An antibody Fv against a bacterial helix-turn-helix regulator

The starting design was an antibody Fv that sat on its target, a bacterial helix-turn-helix transcriptional regulator, with two loops from each chain. All structures and binding effects described here were predicted, not measured, and could be mistaken.

Target sequence: MDKEKLLKKFGEKVKLKRAELKLSQEELAFKCGFDRTYISLVERGLRNTSLSNLSILAEGLNTTISSLTEDL

Starting design: VH: QVQLQESGGGLVNLGGSMTLSCVASGFDFSKYAMSWVRQTPEKTLELVAAILAGSGTTYYPDTLKGRVTISRDNAKKTLYLQMSSLNFEDTALYYCARIEVDDANLDYWGQGTTVTVSS VL: DIELTQSPPSLPVSLGDQVSISCRSSQSYVAPGGVYYFHWYLQKPGQSPKLVIYKASNRASGVPDRFSGSGSGTDFTLKISRVAAEDLGLYFCSQTFRMNITFGSGTKLEIK

Computed backbone of the complex, before any changes:
């Protein structure tokens, strides 16, 4: 699997899920305990998130790791 | 100038309920997360509730869940707190405070409204 | 939940003194990138709290440079190099974790 393509696809899913919840990047970061720059990098496919951060992110997006990683 | 004006405090009976209001001005209220923080007679500060701007996502400390509701009316630029099953430990000065979510702090506070629970 | 232990509870001073206030968190939390969401507030007599230091070491707007903050891990310090009359009041440390905001017990800075 191409790492760059995977991270871009994941980043787009995070962005879409965040938009559905009407959360700004700053608010999602606040909800997760991350900074906004981390959220921005993830959404642009420029950060490879850890499993633990993925779990926190899924919780912040009111979803599951399974749903968030589906079809990548 | 950012201004936050709380109201609705007063004397309430043990086991009763209260509704507090906070009118905001001097900033785009609809874009800011907001909170209620109370100060006990012993001067201890304690988060009561928080609410995000767009999503309306709320947060309550575990000790207050189930009897506290934070809400907002962006058209009236007003934040609300409803609290039920009041006990003596709820006697406090209740502040409305604006959340700066990027820095995760409380950058502006109102003057507070006092709630006194009596038997 | 995170508990913040603040010391001392009272700090009697003379104007011009240098002082330090300590705050210890029961658990270390650092956001990705090394960020501590650890803050200091001052409540002057008869007033509401106001932000003094945010993210451990940044001065809030309008705060004089005699205020400085430092710390990492679980231990954080506020220093005031030359206490002025307008610095008197009740100081609170604070930590934010996932929408939860917790406060220390307070330190009263007052004239001897």
């Amino acid at each position: 699997m191409d790492k760059e393509k995977l991270l871009k696809k994941f980043g787009e899913k995070v962005k879409l899920k965040r938009a559905e919840l009407k959360l700004s990047q700053e608010e999602l970061a606040f909800k997760c305990g991350f900074d906004r720059t981390y959220i921005s990098l993830v959404e642009r496919g420029l950060r490879n998130t850890s499993l633990s951060n993925l779990s926190i992110l899924a919780e912040g997006l009111n979803t599951t790791i399974s749903s968030l990683t589906e079809d990548l | 100038q950012v201004q936050l004006q709380e109201s609705g405090g007063g004397l309430v009976n043990l086991g009763g309920s209260m509704t507090l209001s906070c009118v905001a001005s001097g900033f785009d209220f609809s874009k800011y997360a907001m909170s209620w923080v109370r100060q006990t007679p012993e001067k201890t500060l304690e988060l009561v509730a928080a609410i995000l701007a767009g999503s309306g996502t709320t947060y309550y400390p575990d000790t207050l869940k189930g009897r506290v509701t934070i809400s907002r009316d962006n058209a009236k630029k007003t934040l609300y707190l409803q609290m039920s099953s009041l006990n003596f430990e709820d006697t406090a000065l209740y502040y409305c405070a604006r959340i700066e979510v990027d820095d995760a702090n409380l950058d502006y506070w109102g003057q507070g409204t006092t709630v006194t629970v009596s038997s | 939940d995170i508990e913040l232990t603040q010391s001392p509870p009272s700090l009697p001073v003379s104007l011009g003194d240098q002082v330090s206030i300590s705050c210890r968190s029961s658990q270390s939390y650092v956001a990705p990138g090394g960020v501590y969401y650890f803050h200091w507030y001052l409540q002057k007599p008869g007033q509401s709290p106001k932000l003094v230091i945010y993210k451990a070491s940044n001065r809030a707007s309008g705060v004089p440079d005699r205020f400085s903050g430092s710390g990492s891990g679980t231990d954080f310090t506020l220093k005031i190099s030359r206490v002025a009359a307008e610095d008197l009041g009740l100081y609170f440390c604070s930590q934010t974790f996932r929408m939860n905001i917790t406060f220390g017990s307070g330190t009263k800075l007052e004239i001897k």

Residues are numbered sequentially along each chain, not by an antibody scheme. Heavy-chain Leu52, Ile99, Val101 and Ala104 and light-chain Thr96 and Met99 gathered around the target's Phe30, on a helix that also presented Glu26, Glu27 and Lys31. Light-chain Pro32 lay against the target's Phe34 and Tyr38, and light-chain Arg98 formed a salt bridge with its Glu59.

Upon the change of light-chain Gly33 to Thr, the complex was predicted to form more readily. Glycine, in CDR-L1, had made no lasting contact. Threonine hydrogen-bonded to the target's Asp35 through both backbone and side chain, and packed against Asp35, Thr37 and Tyr38. A hydroxyl suits a carboxylate, and these gains probably outweighed the loss of a hydrogen bond from light-chain Tyr29 to the target's backbone. The change was kept.

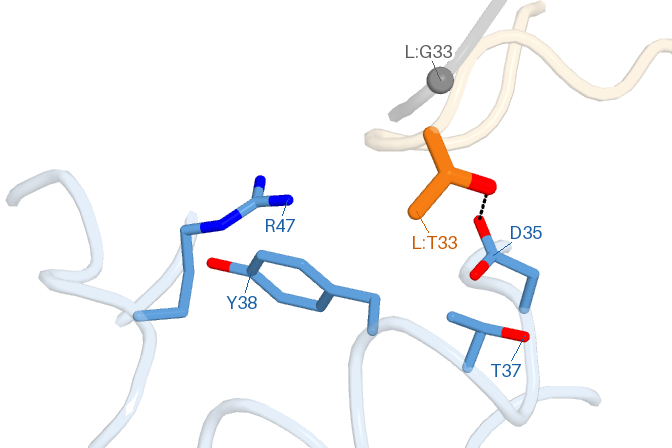
Light-chain Gly33 to Thr beside the target's Asp35, Thr37 and Tyr38, with the old residue gray, the new one orange and target residues blue. These views use one predicted model apiece and draw its polar contacts as dashes; the text counts only contacts that most of the models share.

The next candidate combined heavy-chain Asp102 to Arg with light-chain Pro32 to Lys and Phe97 to Leu: predicted binding deteriorated against the best design so far. Arginine still met the target's Glu26 without forming a salt bridge, and lysine still met its Phe34 and Tyr38. Leucine only grazed the target's Gly33, and light-chain Thr33 lost touch with the target's Tyr38. Looser packing may have been responsible, and all three changes were dropped.

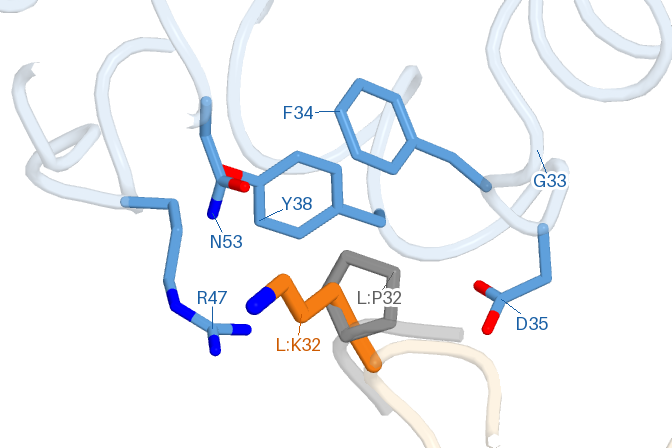
Light-chain Pro32 to Lys near the target's Phe34 and Tyr38.

Once heavy-chain Thr57 to Gln, heavy-chain Val101 to Phe and light-chain Met99 to Trp were made, the binder was expected to grip more loosely, and the candidate was set aside. Glutamine hydrogen-bonded to the target's Lys31, phenylalanine added contact with its Glu27, and tryptophan preserved methionine's contacts. However, heavy-chain Leu52 and Asp102 lost the target's Lys31 and Glu26, respectively. Two larger rings around its Phe30 may have displaced their neighbors.

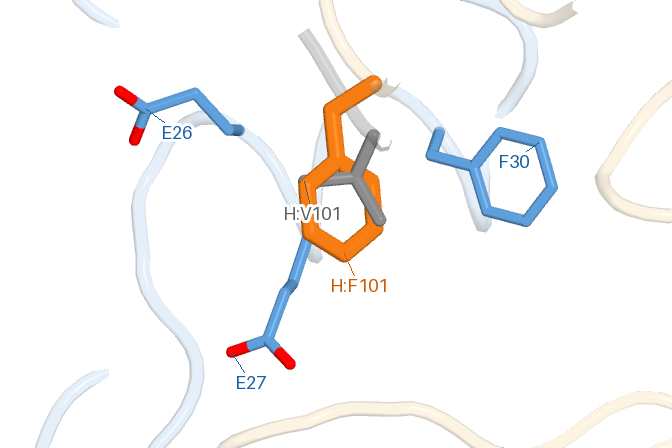
Heavy-chain Val101 to Phe with the target's Glu26, Glu27 and Phe30.

With heavy-chain Gly54 to Ala and light-chain Ala31 to Ser and Tyr37 to Phe, the target was predicted to be held more tightly. Serine retained alanine's packing and added a hydrogen bond to the target's Asp35. Phenylalanine exchanged tyrosine's hydrogen bond to the backbone of the target's Phe34 for packing against Phe34 and Asp35. Heavy-chain position 54 remained peripheral. A second hydroxyl at the aspartate was a plausible benefit, though untested alone. All three changes were carried forward.

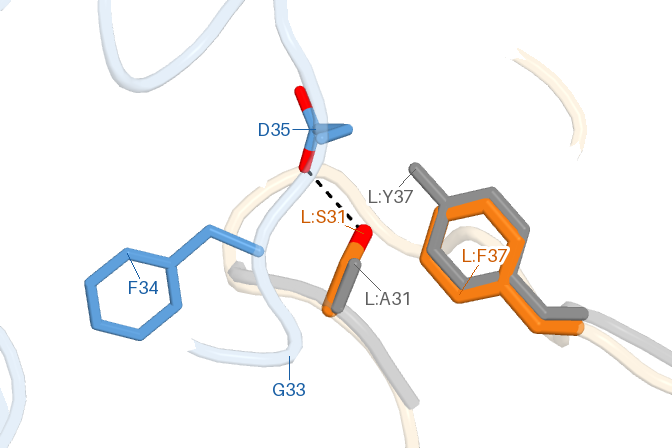
Light-chain Ala31 to Ser and Tyr37 to Phe beside the target's Phe34 and Asp35.

Upon the light-chain changes Val35 to Ile, Thr96 to Val and Phe97 to Tyr, the modelled complex formed more readily, making this the best design so far. Isoleucine stayed against the target's Asp35 and valine against its Phe30. Tyrosine packed on the target's Gly33, with which phenylalanine by then had no steady contact. Replacing a hydroxyl with a methyl beside an aromatic ring may also have helped, but the contributions could not be separated.

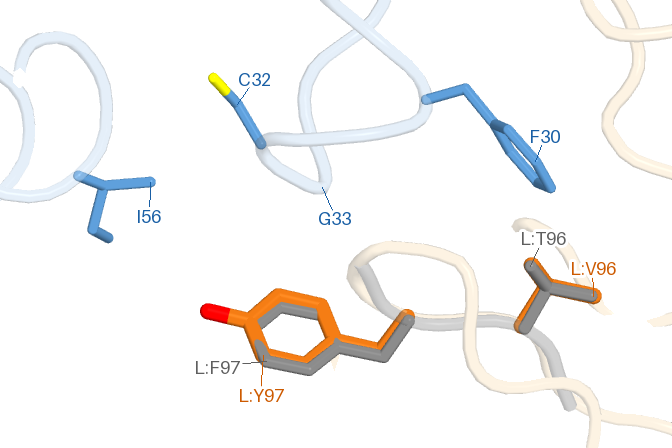
Light-chain Phe97 to Tyr and Thr96 to Val near the target's Phe30 and Gly33.

Heavy-chain Ser55 to Leu and Ile99 to Thr came with light-chain Pro32 to Met: computed binding fell, and none was retained. Leucine lost serine's contact with the target's Leu23, while threonine put a smaller, more polar group against its Phe30. Methionine kept proline's partners and added a backbone hydrogen bond to the target's Arg47. Poorer nonpolar cover, or the loss of proline's rigidity, could have outweighed that bond.

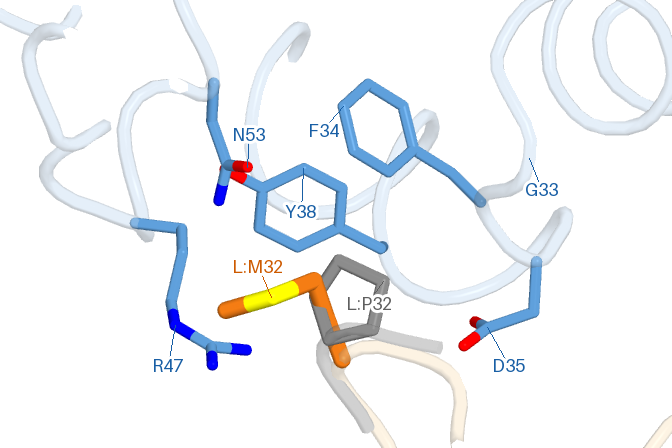
Light-chain Pro32 to Met with the target's Phe34, Tyr38 and Arg47.

Once light-chain Pro32 to Lys, Thr33 to Val and Arg98 to Glu were made, the predicted grip was far looser, and the candidate was discarded. Lysine gained hydrogen bonds to the target's Asp35 and Asn53. Valine, lacking a hydroxyl, lost the side-chain bond to that aspartate, along with contact with the target's Tyr38. Glutamate gave up arginine's packing on the target's Ile56 and its salt bridge to Glu59. Bringing like charges together there was a likely cost, though not an isolated one.

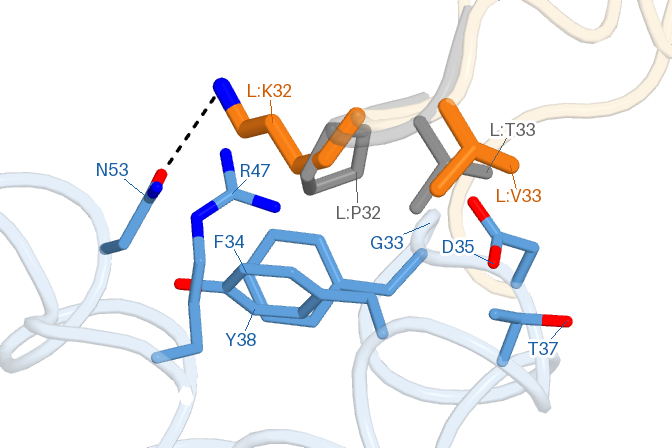
Light-chain Pro32 to Lys and Thr33 to Val near the target's Asp35, Tyr38 and Asn53.

With heavy-chain Ala54 to Glu and Ser55 to Asn and light-chain Thr33 to Glu, the target was expected to be held about equally tightly. Both heavy-chain residues packed on the target's Lys22, and asparagine hydrogen-bonded to the backbone of its Leu21. The light-chain glutamate traded threonine's side-chain bond to the target's Asp35 for a salt bridge with its Arg47. Gains and losses may have cancelled, and the changes were not kept.

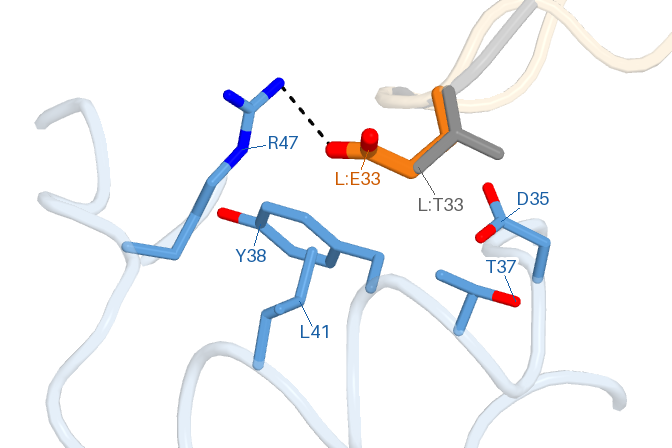
Light-chain Thr33 to Glu with the target's Asp35, Tyr38 and Arg47.

Upon heavy-chain Ala54 to Thr alone, the complex was predicted to form about as readily. Threonine rested on the target's Lys22, which alanine had only brushed, while heavy-chain Val101 lost contact with the target's Glu27. Extra contact with a flexible lysine at the rim seemed worth little, and alanine stayed.

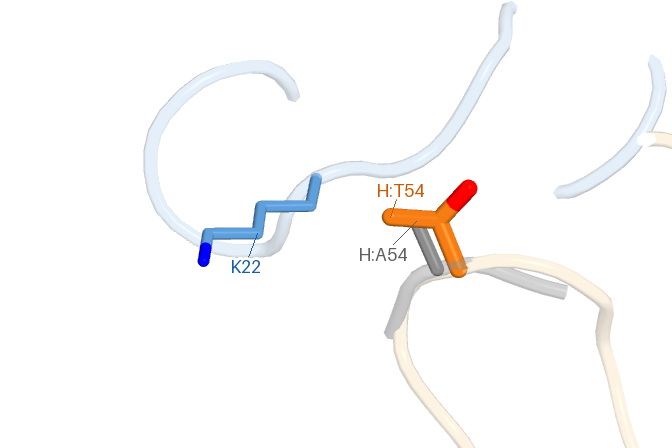
Heavy-chain Ala54 to Thr beside the target's Lys22.

Heavy-chain Val101 to Lys was paired with light-chain Pro32 to Phe and Met99 to Leu: predicted binding deteriorated sharply, and the set was rejected. Valine had packed on the target's Glu26, Glu27 and Phe30, whereas lysine scarcely reached Glu26 despite its complementary charge. Phenylalanine left the target's Phe34 for its Arg47, and leucine kept methionine's contacts. Lost packing on two target rings was a plausible cause.

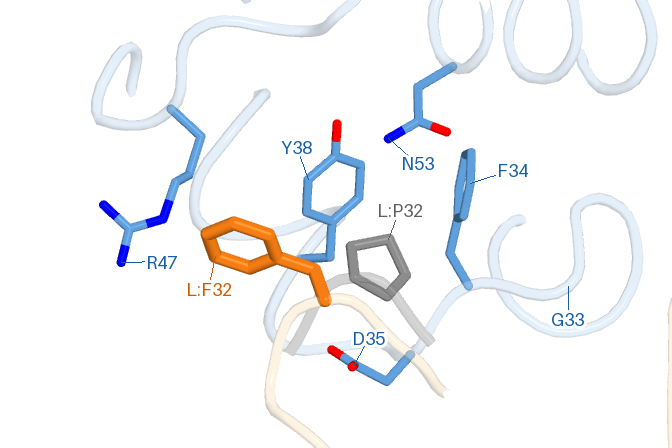
Light-chain Pro32 to Phe near the target's Phe34, Tyr38 and Arg47.

Once heavy-chain Val101 to Thr, Asp102 to Leu and Ala104 to Ser were made in CDR-H3, the modelled grip was about as tight as before. Threonine, similar to valine in shape, kept the same partners, and serine remained on the target's Phe30. Leucine packed on the target's Glu26 and Arg36, giving up a salt bridge that aspartate made with Arg36. Small polar substitutes appeared tolerable here, but were not adopted.

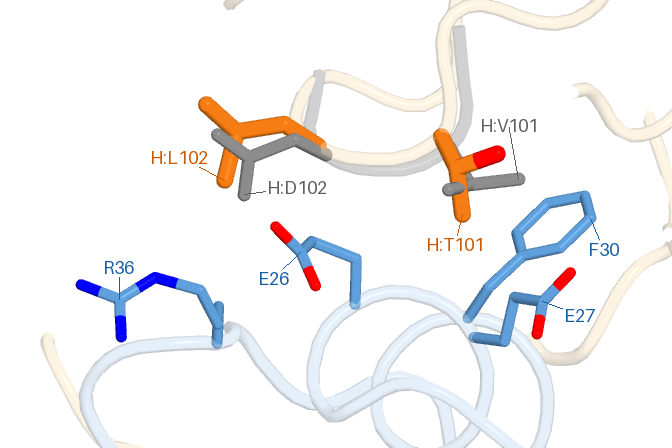
Heavy-chain Val101 to Thr and Asp102 to Leu with the target's Glu26, Phe30 and Arg36.

With heavy-chain Asp102 to Tyr, the predicted hold on the target was about the same. Tyrosine lay against the target's Glu26 and Arg36 without the salt bridge. Aspartate's attraction to the arginine may have been partly offset by the nearby glutamate, leaving little to lose. Aspartate was retained.

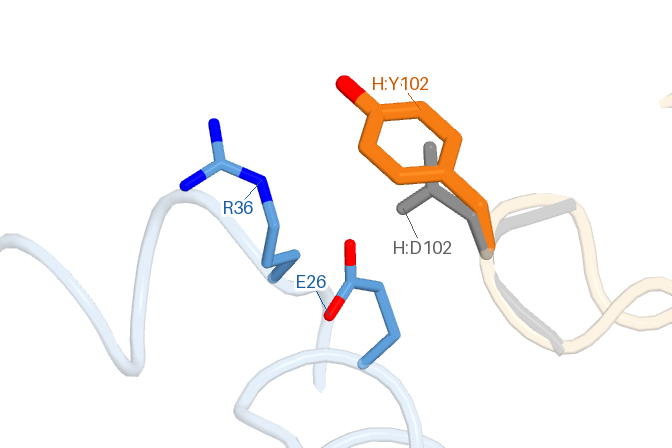
Heavy-chain Asp102 to Tyr beside the target's Glu26 and Arg36.

Upon heavy-chain Leu52 to Asn, the complex was expected to form less readily. Leucine, in CDR-H2, had spanned the target's Glu27, Phe30 and Lys31, but asparagine reached only Glu27. Light-chain Arg98 also lost contact with the target's Ile56. A polar amide was apparently a poor replacement for nonpolar cover on this helix, so leucine stayed.

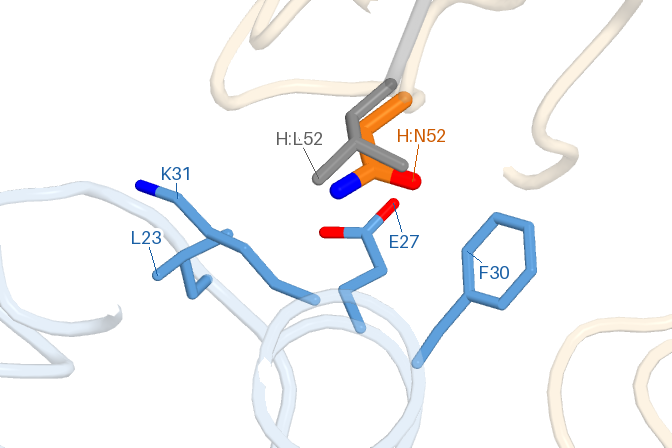
Heavy-chain Leu52 to Asn with the target's Glu27, Phe30 and Lys31.

Light-chain Met99 to Tyr was tried alone: computed binding fell steeply, and methionine was kept. In CDR-L3, it had packed on the target's Phe30 and Lys31 and shared a backbone hydrogen bond with Phe30. Tyrosine hardly touched that residue, and light-chain Val96 lost it too. The site probably fitted tyrosine poorly, although size alone could not explain this, since tryptophan had preserved those contacts.

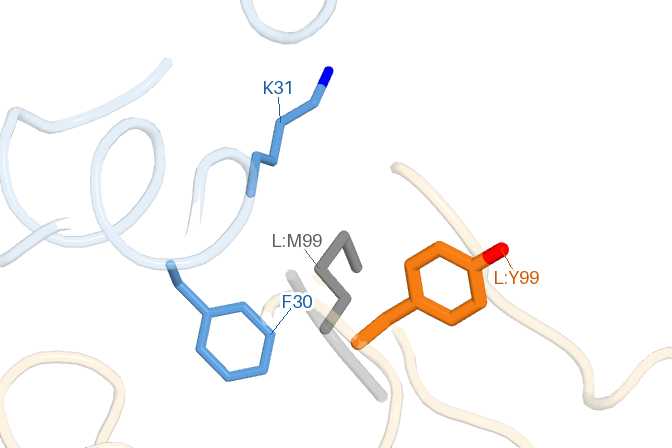
Light-chain Met99 to Tyr near the target's Phe30 and Lys31.

Once heavy-chain Asp102 to Leu was made by itself, the binder was predicted to grip about as tightly as the best design so far. Leucine packed on the target's Arg36, with neither the salt bridge nor the Glu26 contact. As with tyrosine, the charge seemed dispensable, and the change was not carried forward.

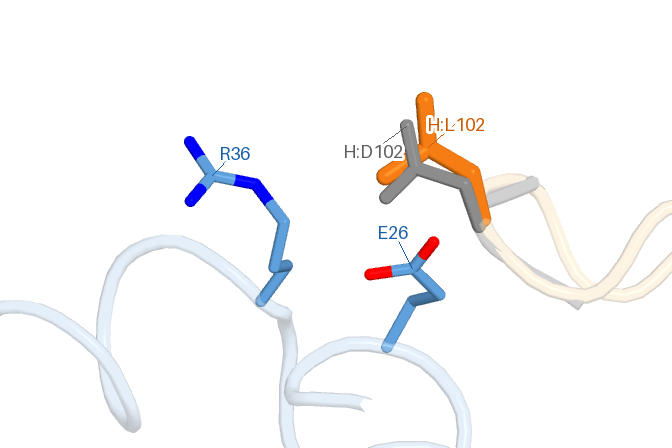
Heavy-chain Asp102 to Leu beside the target's Glu26 and Arg36.

The best design overall was the fifth candidate, with a confidently modelled interface and predicted binding far better than at the start. It carried heavy-chain Ala54 and light-chain Ser31, Thr33, Ile35, Phe37, Val96 and Tyr97.

Final design: VH: QVQLQESGGGLVNLGGSMTLSCVASGFDFSKYAMSWVRQTPEKTLELVAAILAASGTTYYPDTLKGRVTISRDNAKKTLYLQMSSLNFEDTALYYCARIEVDDANLDYWGQGTTVTVSS VL: DIELTQSPPSLPVSLGDQVSISCRSSQSYVSPTGIYFFHWYLQKPGQSPKLVIYKASNRASGVPDRFSGSGSGTDFTLKISRVAAEDLGLYFCSQVYRMNITFGSGTKLEIK

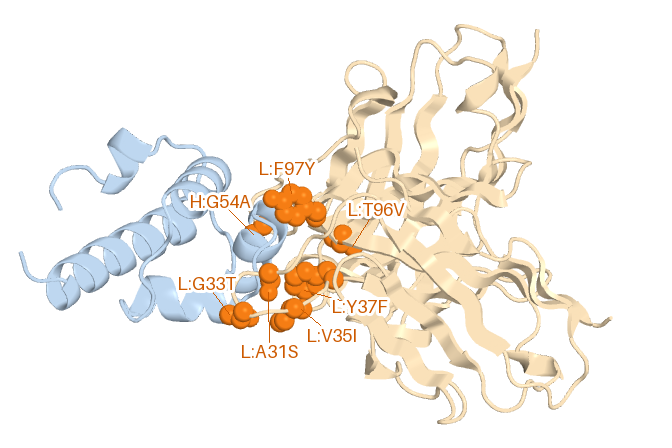
The final complex, with the target pale blue, the binder pale orange and side chains that differ from the start as orange spheres.

The predictions favored a close, mostly nonpolar enclosure of the target's Phe30, with leucine at heavy-chain 52 and methionine at light-chain 99, supported by heavy-chain Ile99, a compact residue at heavy-chain 101 and light-chain Val96. At the target's Asp35 they favored small hydroxyl-bearing side chains, most clearly light-chain Thr33, with light-chain Ser31 alongside. They also leaned toward keeping light-chain Pro32 against the target's Phe34 and Tyr38, and light-chain Arg98 opposite its Glu59, although both were changed only in combinations.

Heavy-chain positions 54 and 102 accepted some variety with little predicted effect. The clearest things to avoid were asparagine at heavy-chain 52 and tyrosine at light-chain 99. Lysine or phenylalanine at heavy-chain 101 and glutamate at light-chain 98 were also suspect. Added hydrogen bonds did not by themselves secure a predicted gain when existing packing was lost.